Editing an antibody Fv against an archaeal exosome protein

The starting design is an antibody Fv, with a heavy chain (HC) and a light chain (LC), modelled against an exosome protein from Archaea, or possibly one domain of it.

Starting design: VH: EVQLQESGPSLVKPSQTLSLTCSVTGDSGALELWSWIRKFPGNKLEYMGYILYSGITDYHPSLKSRISITRDTSKNQYYLQLNSVTTEDTATYYCASDEGAVWGAGTTVTVSS VL: DIVLTQSPATLSVTPGDSVSLSCRASQSAGIEFHWYQQKSHESPRLLIKYASELQSGIPSRFSGSGSGTDFTLSINSVETEDFGMYFCQQGYKSPVTFGGGTKLEIK

Target: MKYAHTIQITVFATPEEQGEVEKTLIALLDFDPQEEKLAIQHESALGVEKEKIMILRMVFNKERHTSGFLNHLLEKLGPDQKELLCEQAESRLDEELHFFIRLHKSKLLEGEYLITDSGNCYHINITLAVYPHKRAVALALLHKLFK

Predicted starting complex, target first:
Amino acid sequence: MKYAHTIQITVFATPEEQGEVEKTLIALLDFDPQEEKLAIQHESALGVEKEKIMILRMVFNKERHTSGFLNHLLEKLGPDQKELLCEQAESRLDEELHFFIRLHKSKLLEGEYLITDSGNCYHINITLAVYPHKRAVALALLHKLFK
Amino acid sequence: EVQLQESGPSLVKPSQTLSLTCSVTGDSGALELWSWIRKFPGNKLEYMGYILYSGITDYHPSLKSRISITRDTSKNQYYLQLNSVTTEDTATYYCASDEGAVWGAGTTVTVSS
Amino acid sequence: DIVLTQSPATLSVTPGDSVSLSCRASQSAGIEFHWYQQKSHESPRLLIKYASELQSGIPSRFSGSGSGTDFTLSINSVETEDFGMYFCQQGYKSPVTFGGGTKLEIK
Repeated sequence: MKYAHTIQITVFATPEEQGEVEKTLIALLDFDPQEEKLAIQHESALGVEKEKIMILRMVFNKERHTSGFLNHLLEKLGPDQKELLCEQAESRLDEELHFFIRLHKSKLLEGEYLITDSGNCYHINITLAVYPHKRAVALALLHKLFK
Repeated sequence: EVQLQESGPSLVKPSQTLSLTCSVTGDSGALELWSWIRKFPGNKLEYMGYILYSGITDYHPSLKSRISITRDTSKNQYYLQLNSVTTEDTATYYCASDEGAVWGAGTTVTVSS
Repeated sequence: DIVLTQSPATLSVTPGDSVSLSCRASQSAGIEFHWYQQKSHESPRLLIKYASELQSGIPSRFSGSGSGTDFTLSINSVETEDFGMYFCQQGYKSPVTFGGGTKLEIK
């Protein structure tokens, strides 16, 4: 079943934690990006205090990847986290029908899937596949997914 | 296997209300959206509107003043009501579900005196 | 309303020919765009969803392409069961609209 046209995952890391953060990004997926010929994009930037920040980004749009990722996420999220996403569905859905999830970075490195409001997160941007392209239809899909 | 079947009168007089039923069988609870579409003589298709499982509806603007789409989830049935029909409402009426992946067989309704 | 204009209105072909059917939108429909087939006395059948995604159970000789305002349905090597009406549909902006159809008929 197709739920999304595109999924983008972005996470920031210090140079020291980059290896562990990247390994956890790969573990978040339900597929091996190297076998699927998908690259994890690496960029560097300077933070507010001019410290080096690594930006890891991945984008995928094939149904087997988007559905695999979402099914894996749904298996790992607890009932309380799914309920939270349902309760917050309106505020997490923008006018172009992108749905946003933030997973707590430190907790995910420890294997715990915890929703956060912090920017220190694995930021997941989901372009929903809904037809007709209407907000009410998107909300219905989200409630069905995270129920 | 999911199946949709339309039922209702084949003949309706002008100014009356057209009432149709879409009966759903084989749905494991995966379907979320039910729509009504009609095909006029001359092969013109019109999307009339939809209802979500929640009861939220959306209607074609030209029909909004006289259309109602409702449901009874306990019977797995979805309903179309079109008020104040004219001969221009003569068409084959279809119910369809989710992205148009599943369609009923259609029911032809003639509006005539 | 997004107006969908299908061309040609009628396409006469011999089985085995490869054909393309055009649908042009009056304003962008993104990729929220479907193709249907309707044979005589049958209900419409979804062929292609989201402009290019082949629906389950549809033969691979059908394919779709395009985005925005120009969309194409292609049939590689038409078979006798392919004759009938073809409709495009957009679901990007309300109201959902259909094209006027292309009749694919035997030459």

Numbering runs sequentially along each chain rather than by an antibody scheme, and residues without an HC or LC label belong to the target. All structures and binding changes here come from computation, not from laboratory measurement.

The light chain gathers around a target loop. LC Glu32, LC His34, LC Tyr50 and LC Gln89 surround Tyr131, while the backbone of LC Gly91 hydrogen bonds to Tyr131 and His133. LC Val96 meets Pro132, and LC Tyr92 lies against His133. Near the target's N-terminus, LC Ile31 touches His5 and LC Glu53 pairs with Lys2. The heavy chain covers the helix after the loop, contacting Ala136, Val137, Ala140 and Lys144, and HC Asp58 forms a salt bridge with Lys134. This design is the current lead at the outset.

1. HC G29Y, LC H34I and LC G91T together are predicted to be severely damaging. Both glycines originally make backbone hydrogen bonds, HC Gly29 to Lys144 and LC Gly91 to the target loop, while LC His34 flanks Tyr131. Branched side chains might fit poorly around that ring, but the variant has no reliable pose in which to check.

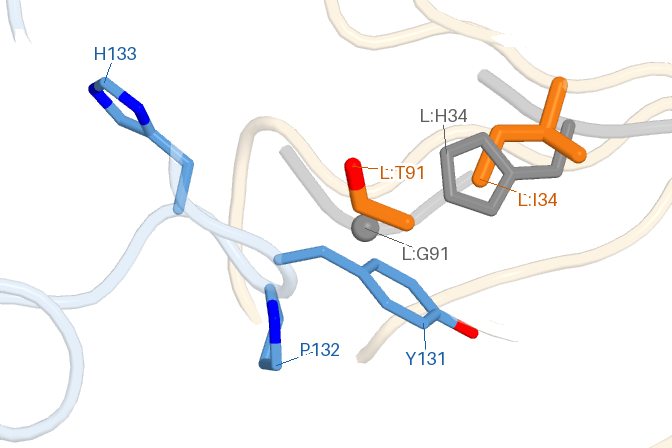
LC G91T and LC H34I beside Tyr131, Pro132 and His133, with old side chains gray, new ones orange and target residues blue. The close-ups each come from a single predicted structure, whose polar contacts are dashed; the text follows the consensus of the predictions, so the two can differ.

2. Combining HC L33F, HC L52I and LC G91H is expected to hurt. LC His91 keeps the backbone bond to His133 but loses the one to Tyr131. It and HC Phe33 both settle against Tyr131 and Pro132, while the old leucine contacts with Val137 and Ala136 disappear. Extra rings on the loop may be poor compensation for that nonpolar contact with the helix.

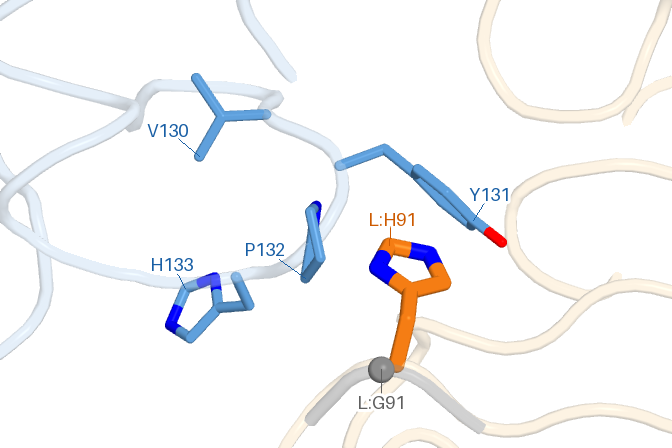
LC G91H with target Val130, Tyr131, Pro132 and His133.

3. With LC Y50G and LC S94E, the change is expected to hurt badly. LC Tyr50, in CDR-L2, spans His5, Ala129 and Tyr131 and hydrogen bonds to the Val130 backbone. Glycine does none of this, and the nearby salt bridge to Lys2 also goes. LC Glu94 gains a salt bridge to Lys134, apparently too little to replace a broad aromatic surface.

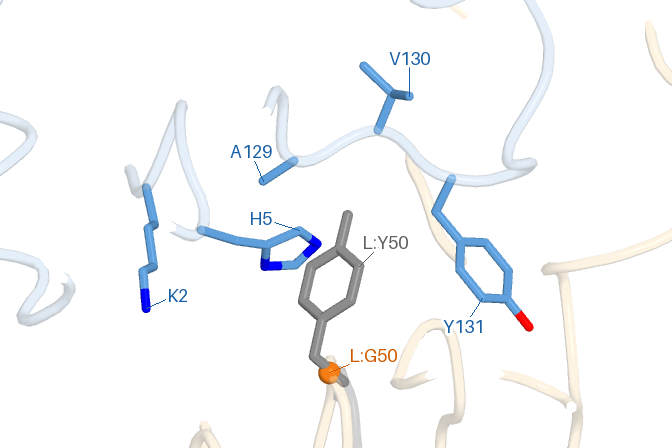
LC Y50G with target Lys2, His5, Ala129, Val130 and Tyr131.

4. The pair HC L33F and HC D58E is predicted to be highly damaging. Phenylalanine again leaves Val137, this time for Pro132, and the longer glutamate preserves the salt bridge to Lys134. Leucine may suit the helix better, but these modest contact changes do not explain so large a setback.

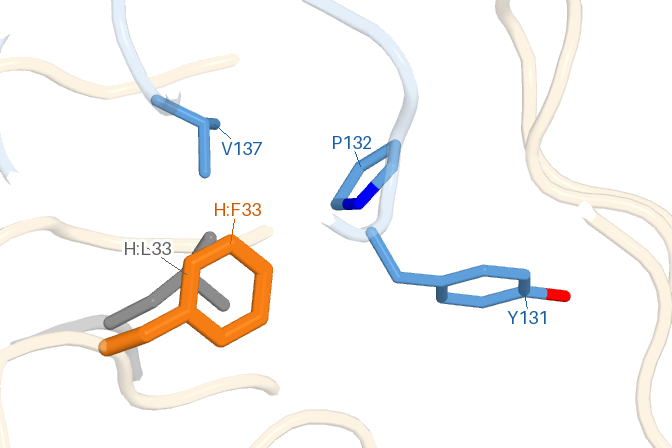
HC L33F near target Tyr131, Pro132 and Val137.

5. Introducing HC I56L, LC Q90I and LC Y92R is expected to hurt greatly. HC Ile56 and LC Gln90 only graze the target, whereas LC Tyr92 rests on His133. Replacing that ring with a flexible cation is one plausible cause, though the variant cannot be placed with confidence.

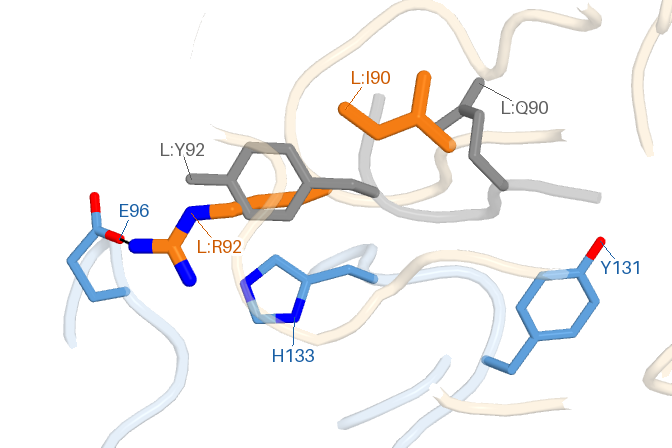
LC Y92R and LC Q90I with target Glu96, Tyr131 and His133.

6. Two arginine edits, HC G29R and LC E32R, are predicted to be very damaging. In the current lead, HC Gly29 bonds to Lys144 and LC Glu32 lies against Tyr131 and His133. Long, positive side chains could crowd these sites or repel the lysine, but no dependable pose emerges to confirm it.

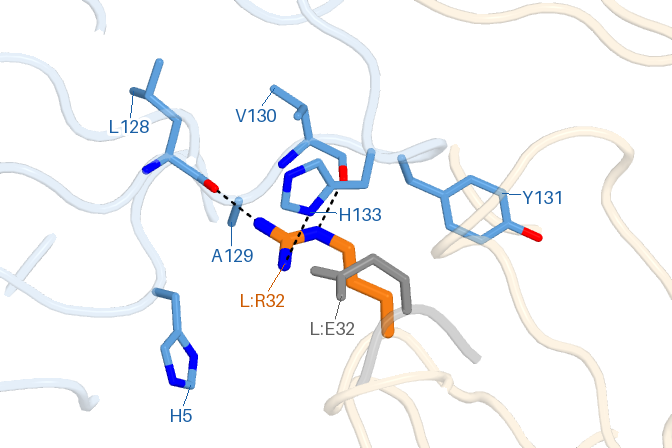
LC E32R among target residues including His5, Tyr131 and His133.

7. HC E32P with LC S94D is predicted to be tolerated, with essentially no change. Proline gives up the glutamate's contact with Ala140, while aspartate turns a glancing contact with Lys134 into a salt bridge. HC Glu99 also reaches Tyr131. Gains and losses may cancel, and the starting design remains the current lead.

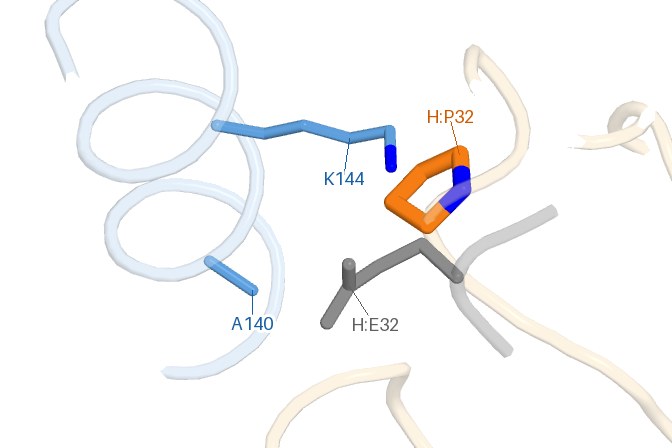
HC E32P beside target Ala140 and Lys144.

8. Making HC D58P and LC I31K is expected to hurt severely. The edits remove the acid that pairs with Lys134 and put a charge where isoleucine meets His5. Proline may also strain the CDR-H2 backbone. The resulting pose is too uncertain to separate these possibilities.

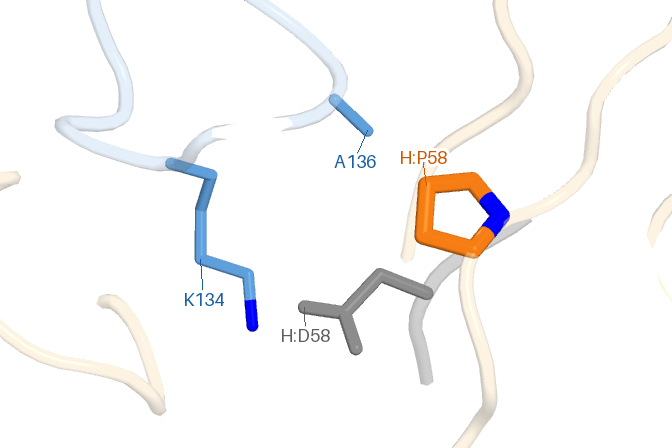
HC D58P, laid onto the earlier design's pose, near target Lys134 and Ala136.

9. HC L52F plus LC Y92P is predicted to be strongly damaging. A bulky ring replaces the leucine against Ala136, and a backbone-constraining proline replaces the ring against His133. Either could spoil the fit, but this is inference, as the variant lacks a trustworthy pose.

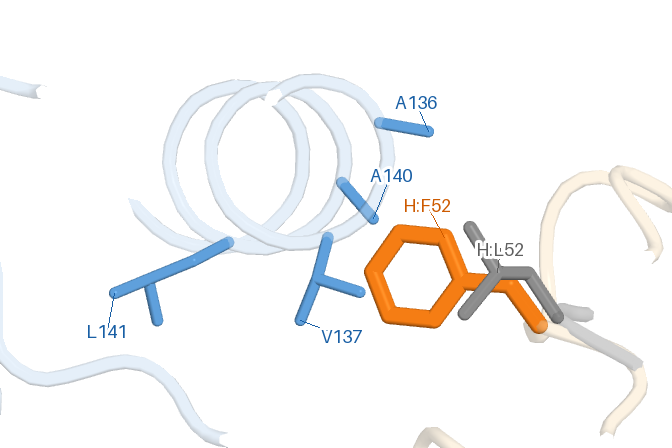
HC L52F, overlaid on the earlier design's pose, with target Ala136, Val137, Ala140 and Leu141.

10. Together, HC L31I, HC Y50F and LC Y50K are expected to hurt a great deal. HC Phe50 retains Pro132 and Val137, and HC Ile31 loses only a faint touch on Lys144. LC Lys50 still reaches His5 and Ala129, but loses Tyr131 and the bond to Val130. That makes the missing LC tyrosine the likeliest cause, although it is not isolated.

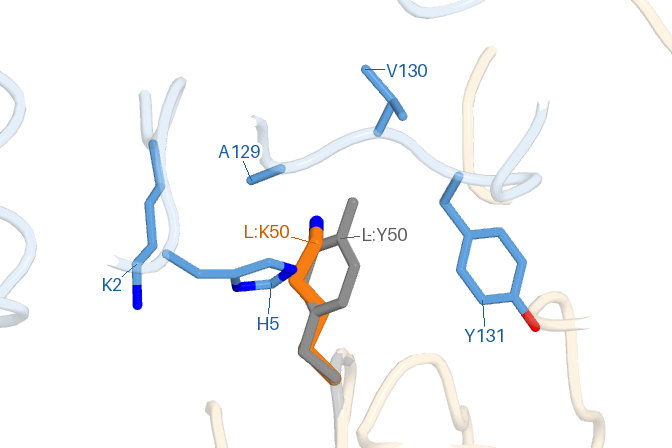
LC Y50K facing target Lys2, His5, Ala129, Val130 and Tyr131.

11. The pair HC S54N and LC E32Y is predicted to be advantageous. LC Tyr32 contacts Tyr131 and His133 as the glutamate did, and an aromatic face plausibly suits those rings better than a carboxylate. HC Asn54 just brushes Ala140, but its neighbour HC Tyr53 now lies against that residue and bonds to its backbone. HC Glu99 gains Tyr131, while LC Tyr50 releases Ala129 and Val130. Either edit could be responsible, and both are carried forward in the current lead.

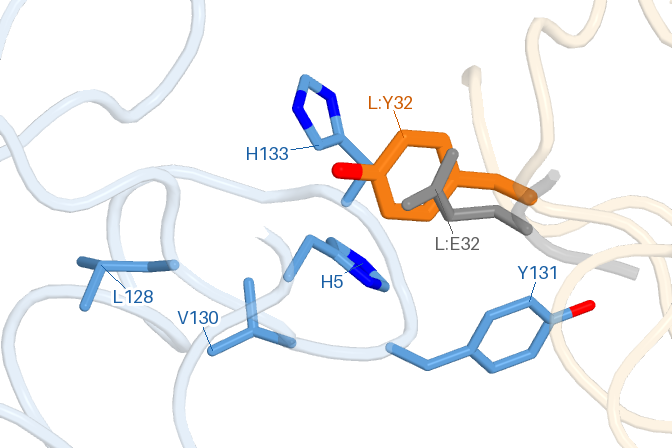
LC E32Y with target His5, Leu128, Val130, Tyr131 and His133.

12. Adding HC E32D, LC Y32H and LC Y50P is predicted to be severely damaging. HC Asp32 keeps the current lead's salt bridge to Lys144, and LC His32 holds both loop contacts and adds a hydrogen bond to His133. LC Pro50, however, loses His5, and HC Tyr53 loses its bond to Ala140. The result fits a need for tyrosine at LC position 50, though the other edits may contribute.

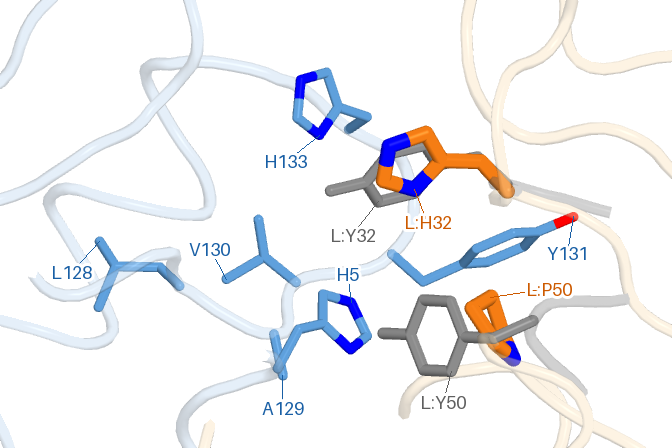
LC Y32H and LC Y50P near target residues including His5, Tyr131 and His133.

13. In CDR-L1, LC G30R and LC I31V are expected to hurt. Neither glycine nor arginine makes lasting contact from LC position 30. Valine, one carbon shorter than isoleucine, no longer holds His5, suggesting that reach matters at this edge of the site.

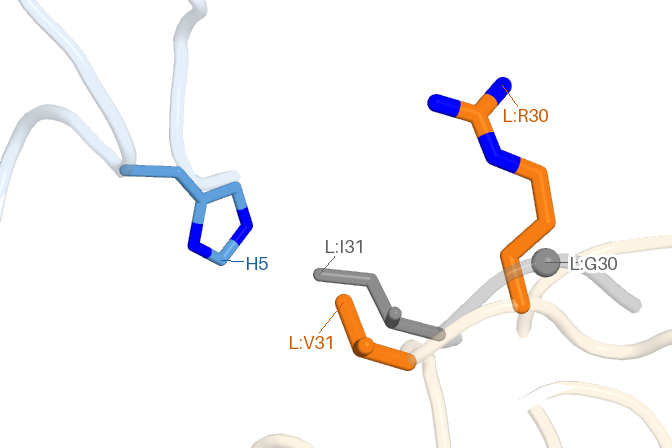
LC I31V and LC G30R beside target His5.

14. Combining HC E32N, LC Q55E and LC S94G is expected to help. HC Asn32 exchanges the salt bridge to Lys144 for a hydrogen bond, and the HC Gly29 backbone also engages that lysine. LC Gly94 bonds to Lys134 through its backbone in place of the serine's hydrogen bond, while the HC Asp58 salt bridge is lost. LC Glu55 stays clear of the target. Elsewhere, LC Tyr32 gains His5 and LC Tyr92 bonds to Glu96. A better overall fit may outweigh the lost charge pairs, and all three edits join the current lead.

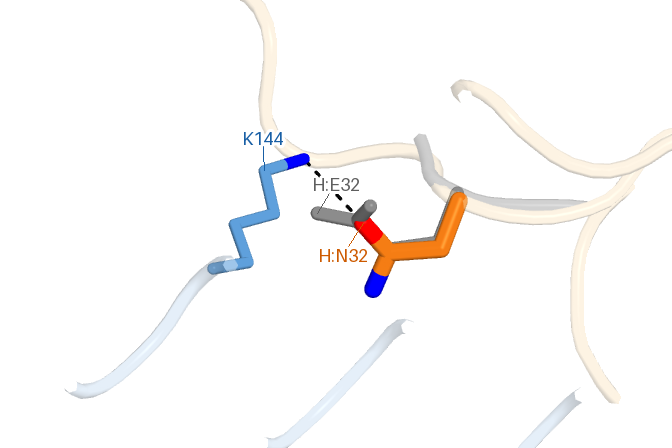
HC E32N next to target Lys144.

15. In CDR-H3, HC D98E and HC E99G are predicted to be tolerated, making little difference. Glycine gives up most of the contact with Tyr131, HC Glu98 comes just within reach of it, and LC Tyr32 loses His5. The HC Glu99 side chain thus seems dispensable in this setting, but neither edit is kept.

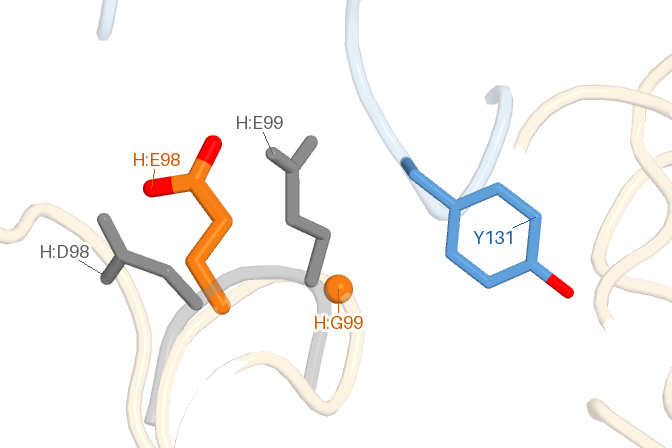
HC E99G and HC D98E around target Tyr131.

16. HC L52R with LC Q90Y is predicted to be damaging. The Fv adopts a different pose, in which LC Tyr90 makes no stable contact. Where HC Leu52 covered Ala136 and Val137, arginine now pairs with Asp117, bonds to the Ser91 backbone and lies against Phe100, close to the like-charged Arg92. The small nonpolar patch on the helix probably accommodates a long, charged side chain poorly.

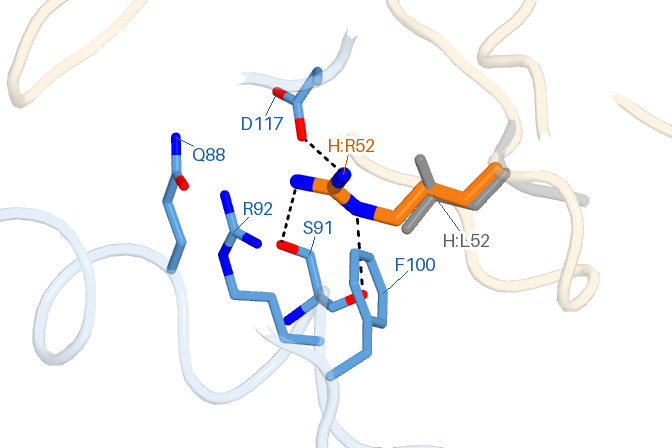
HC L52R, with the old binder laid onto the new pose, near target Gln88, Ser91, Arg92, Phe100 and Asp117.

17. Introducing HC Y53W, LC Q89V and LC Q90V is expected to hurt. Tryptophan adds contact with His143 but drops the tyrosine's bond to the Lys144 backbone. LC Val89 cannot make the glutamine's hydrogen bond to Tyr131 and hardly reaches the ring, while LC position 90 remains peripheral. The HC Asp58 salt bridge returns, apparently without offsetting these losses.

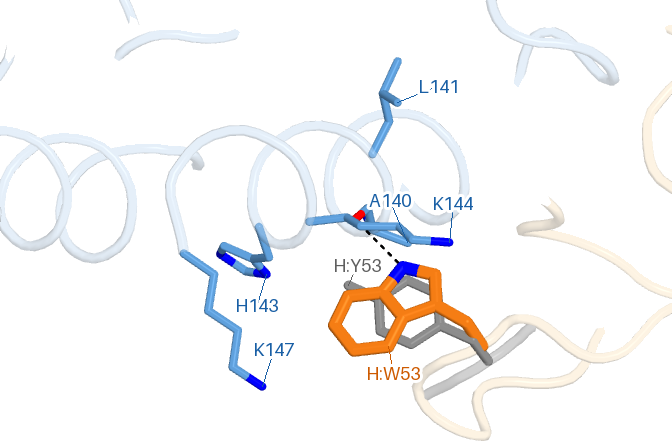
HC Y53W along target Ala140, Leu141, His143, Lys144 and Lys147.

The best overall is design 14, which carries HC E32N, HC S54N, LC E32Y, LC Q55E and LC S94G. Its interface is modelled with confidence, and it is predicted to bind better than the start.

Final design: VH: EVQLQESGPSLVKPSQTLSLTCSVTGDSGALNLWSWIRKFPGNKLEYMGYILYNGITDYHPSLKSRISITRDTSKNQYYLQLNSVTTEDTATYYCASDEGAVWGAGTTVTVSS VL: DIVLTQSPATLSVTPGDSVSLSCRASQSAGIYFHWYQQKSHESPRLLIKYASELESGIPSRFSGSGSGTDFTLSINSVETEDFGMYFCQQGYKGPVTFGGGTKLEIK

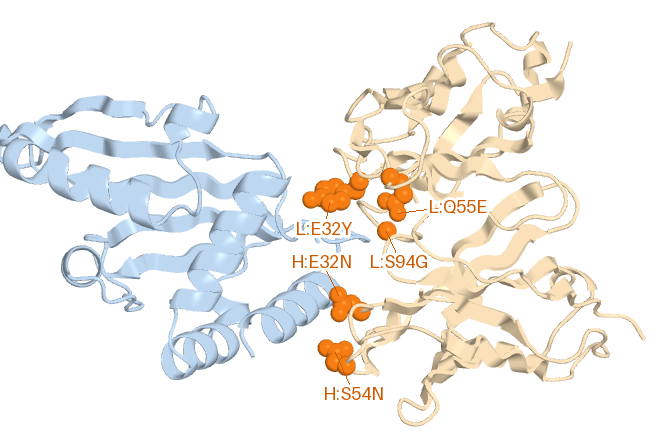
The whole final complex, with the target pale blue, the binder pale orange and side chains that differ from the start as orange spheres.

On the target loop from Tyr131 to His133, the predictions favor aromatic side chains supported by well-placed hydrogen bonds. LC Tyr32 and LC Tyr50 link Tyr131 with His5, LC Tyr92 covers His133, and LC Ile31 has the length to reach His5. A polar LC Gln89 and a small LC Gly91 supply hydrogen bonds to the loop, with LC His34 and LC Val96 lining it.

On the helix, they favor leucines at HC positions 33 and 52 and an aromatic ring at HC position 50 over the nonpolar Ala136 and Val137 patch. HC Tyr53 bonds to the helix backbone, while HC Asn32 and the CDR-H1 backbone engage Lys144. Neutral hydrogen bond partners appear sufficient for both Lys134 and Lys144, and neither design that adds an acid at LC position 94 improves on the current lead.

The predictions disfavor replacing LC Tyr50 or LC Tyr92, enlarging HC Gly29 or LC Gly91, shortening LC Ile31 or LC Gln89, and putting arginine or lysine at packing positions. Because every design combines edits, these preferences are patterns across designs rather than isolated effects of single residues.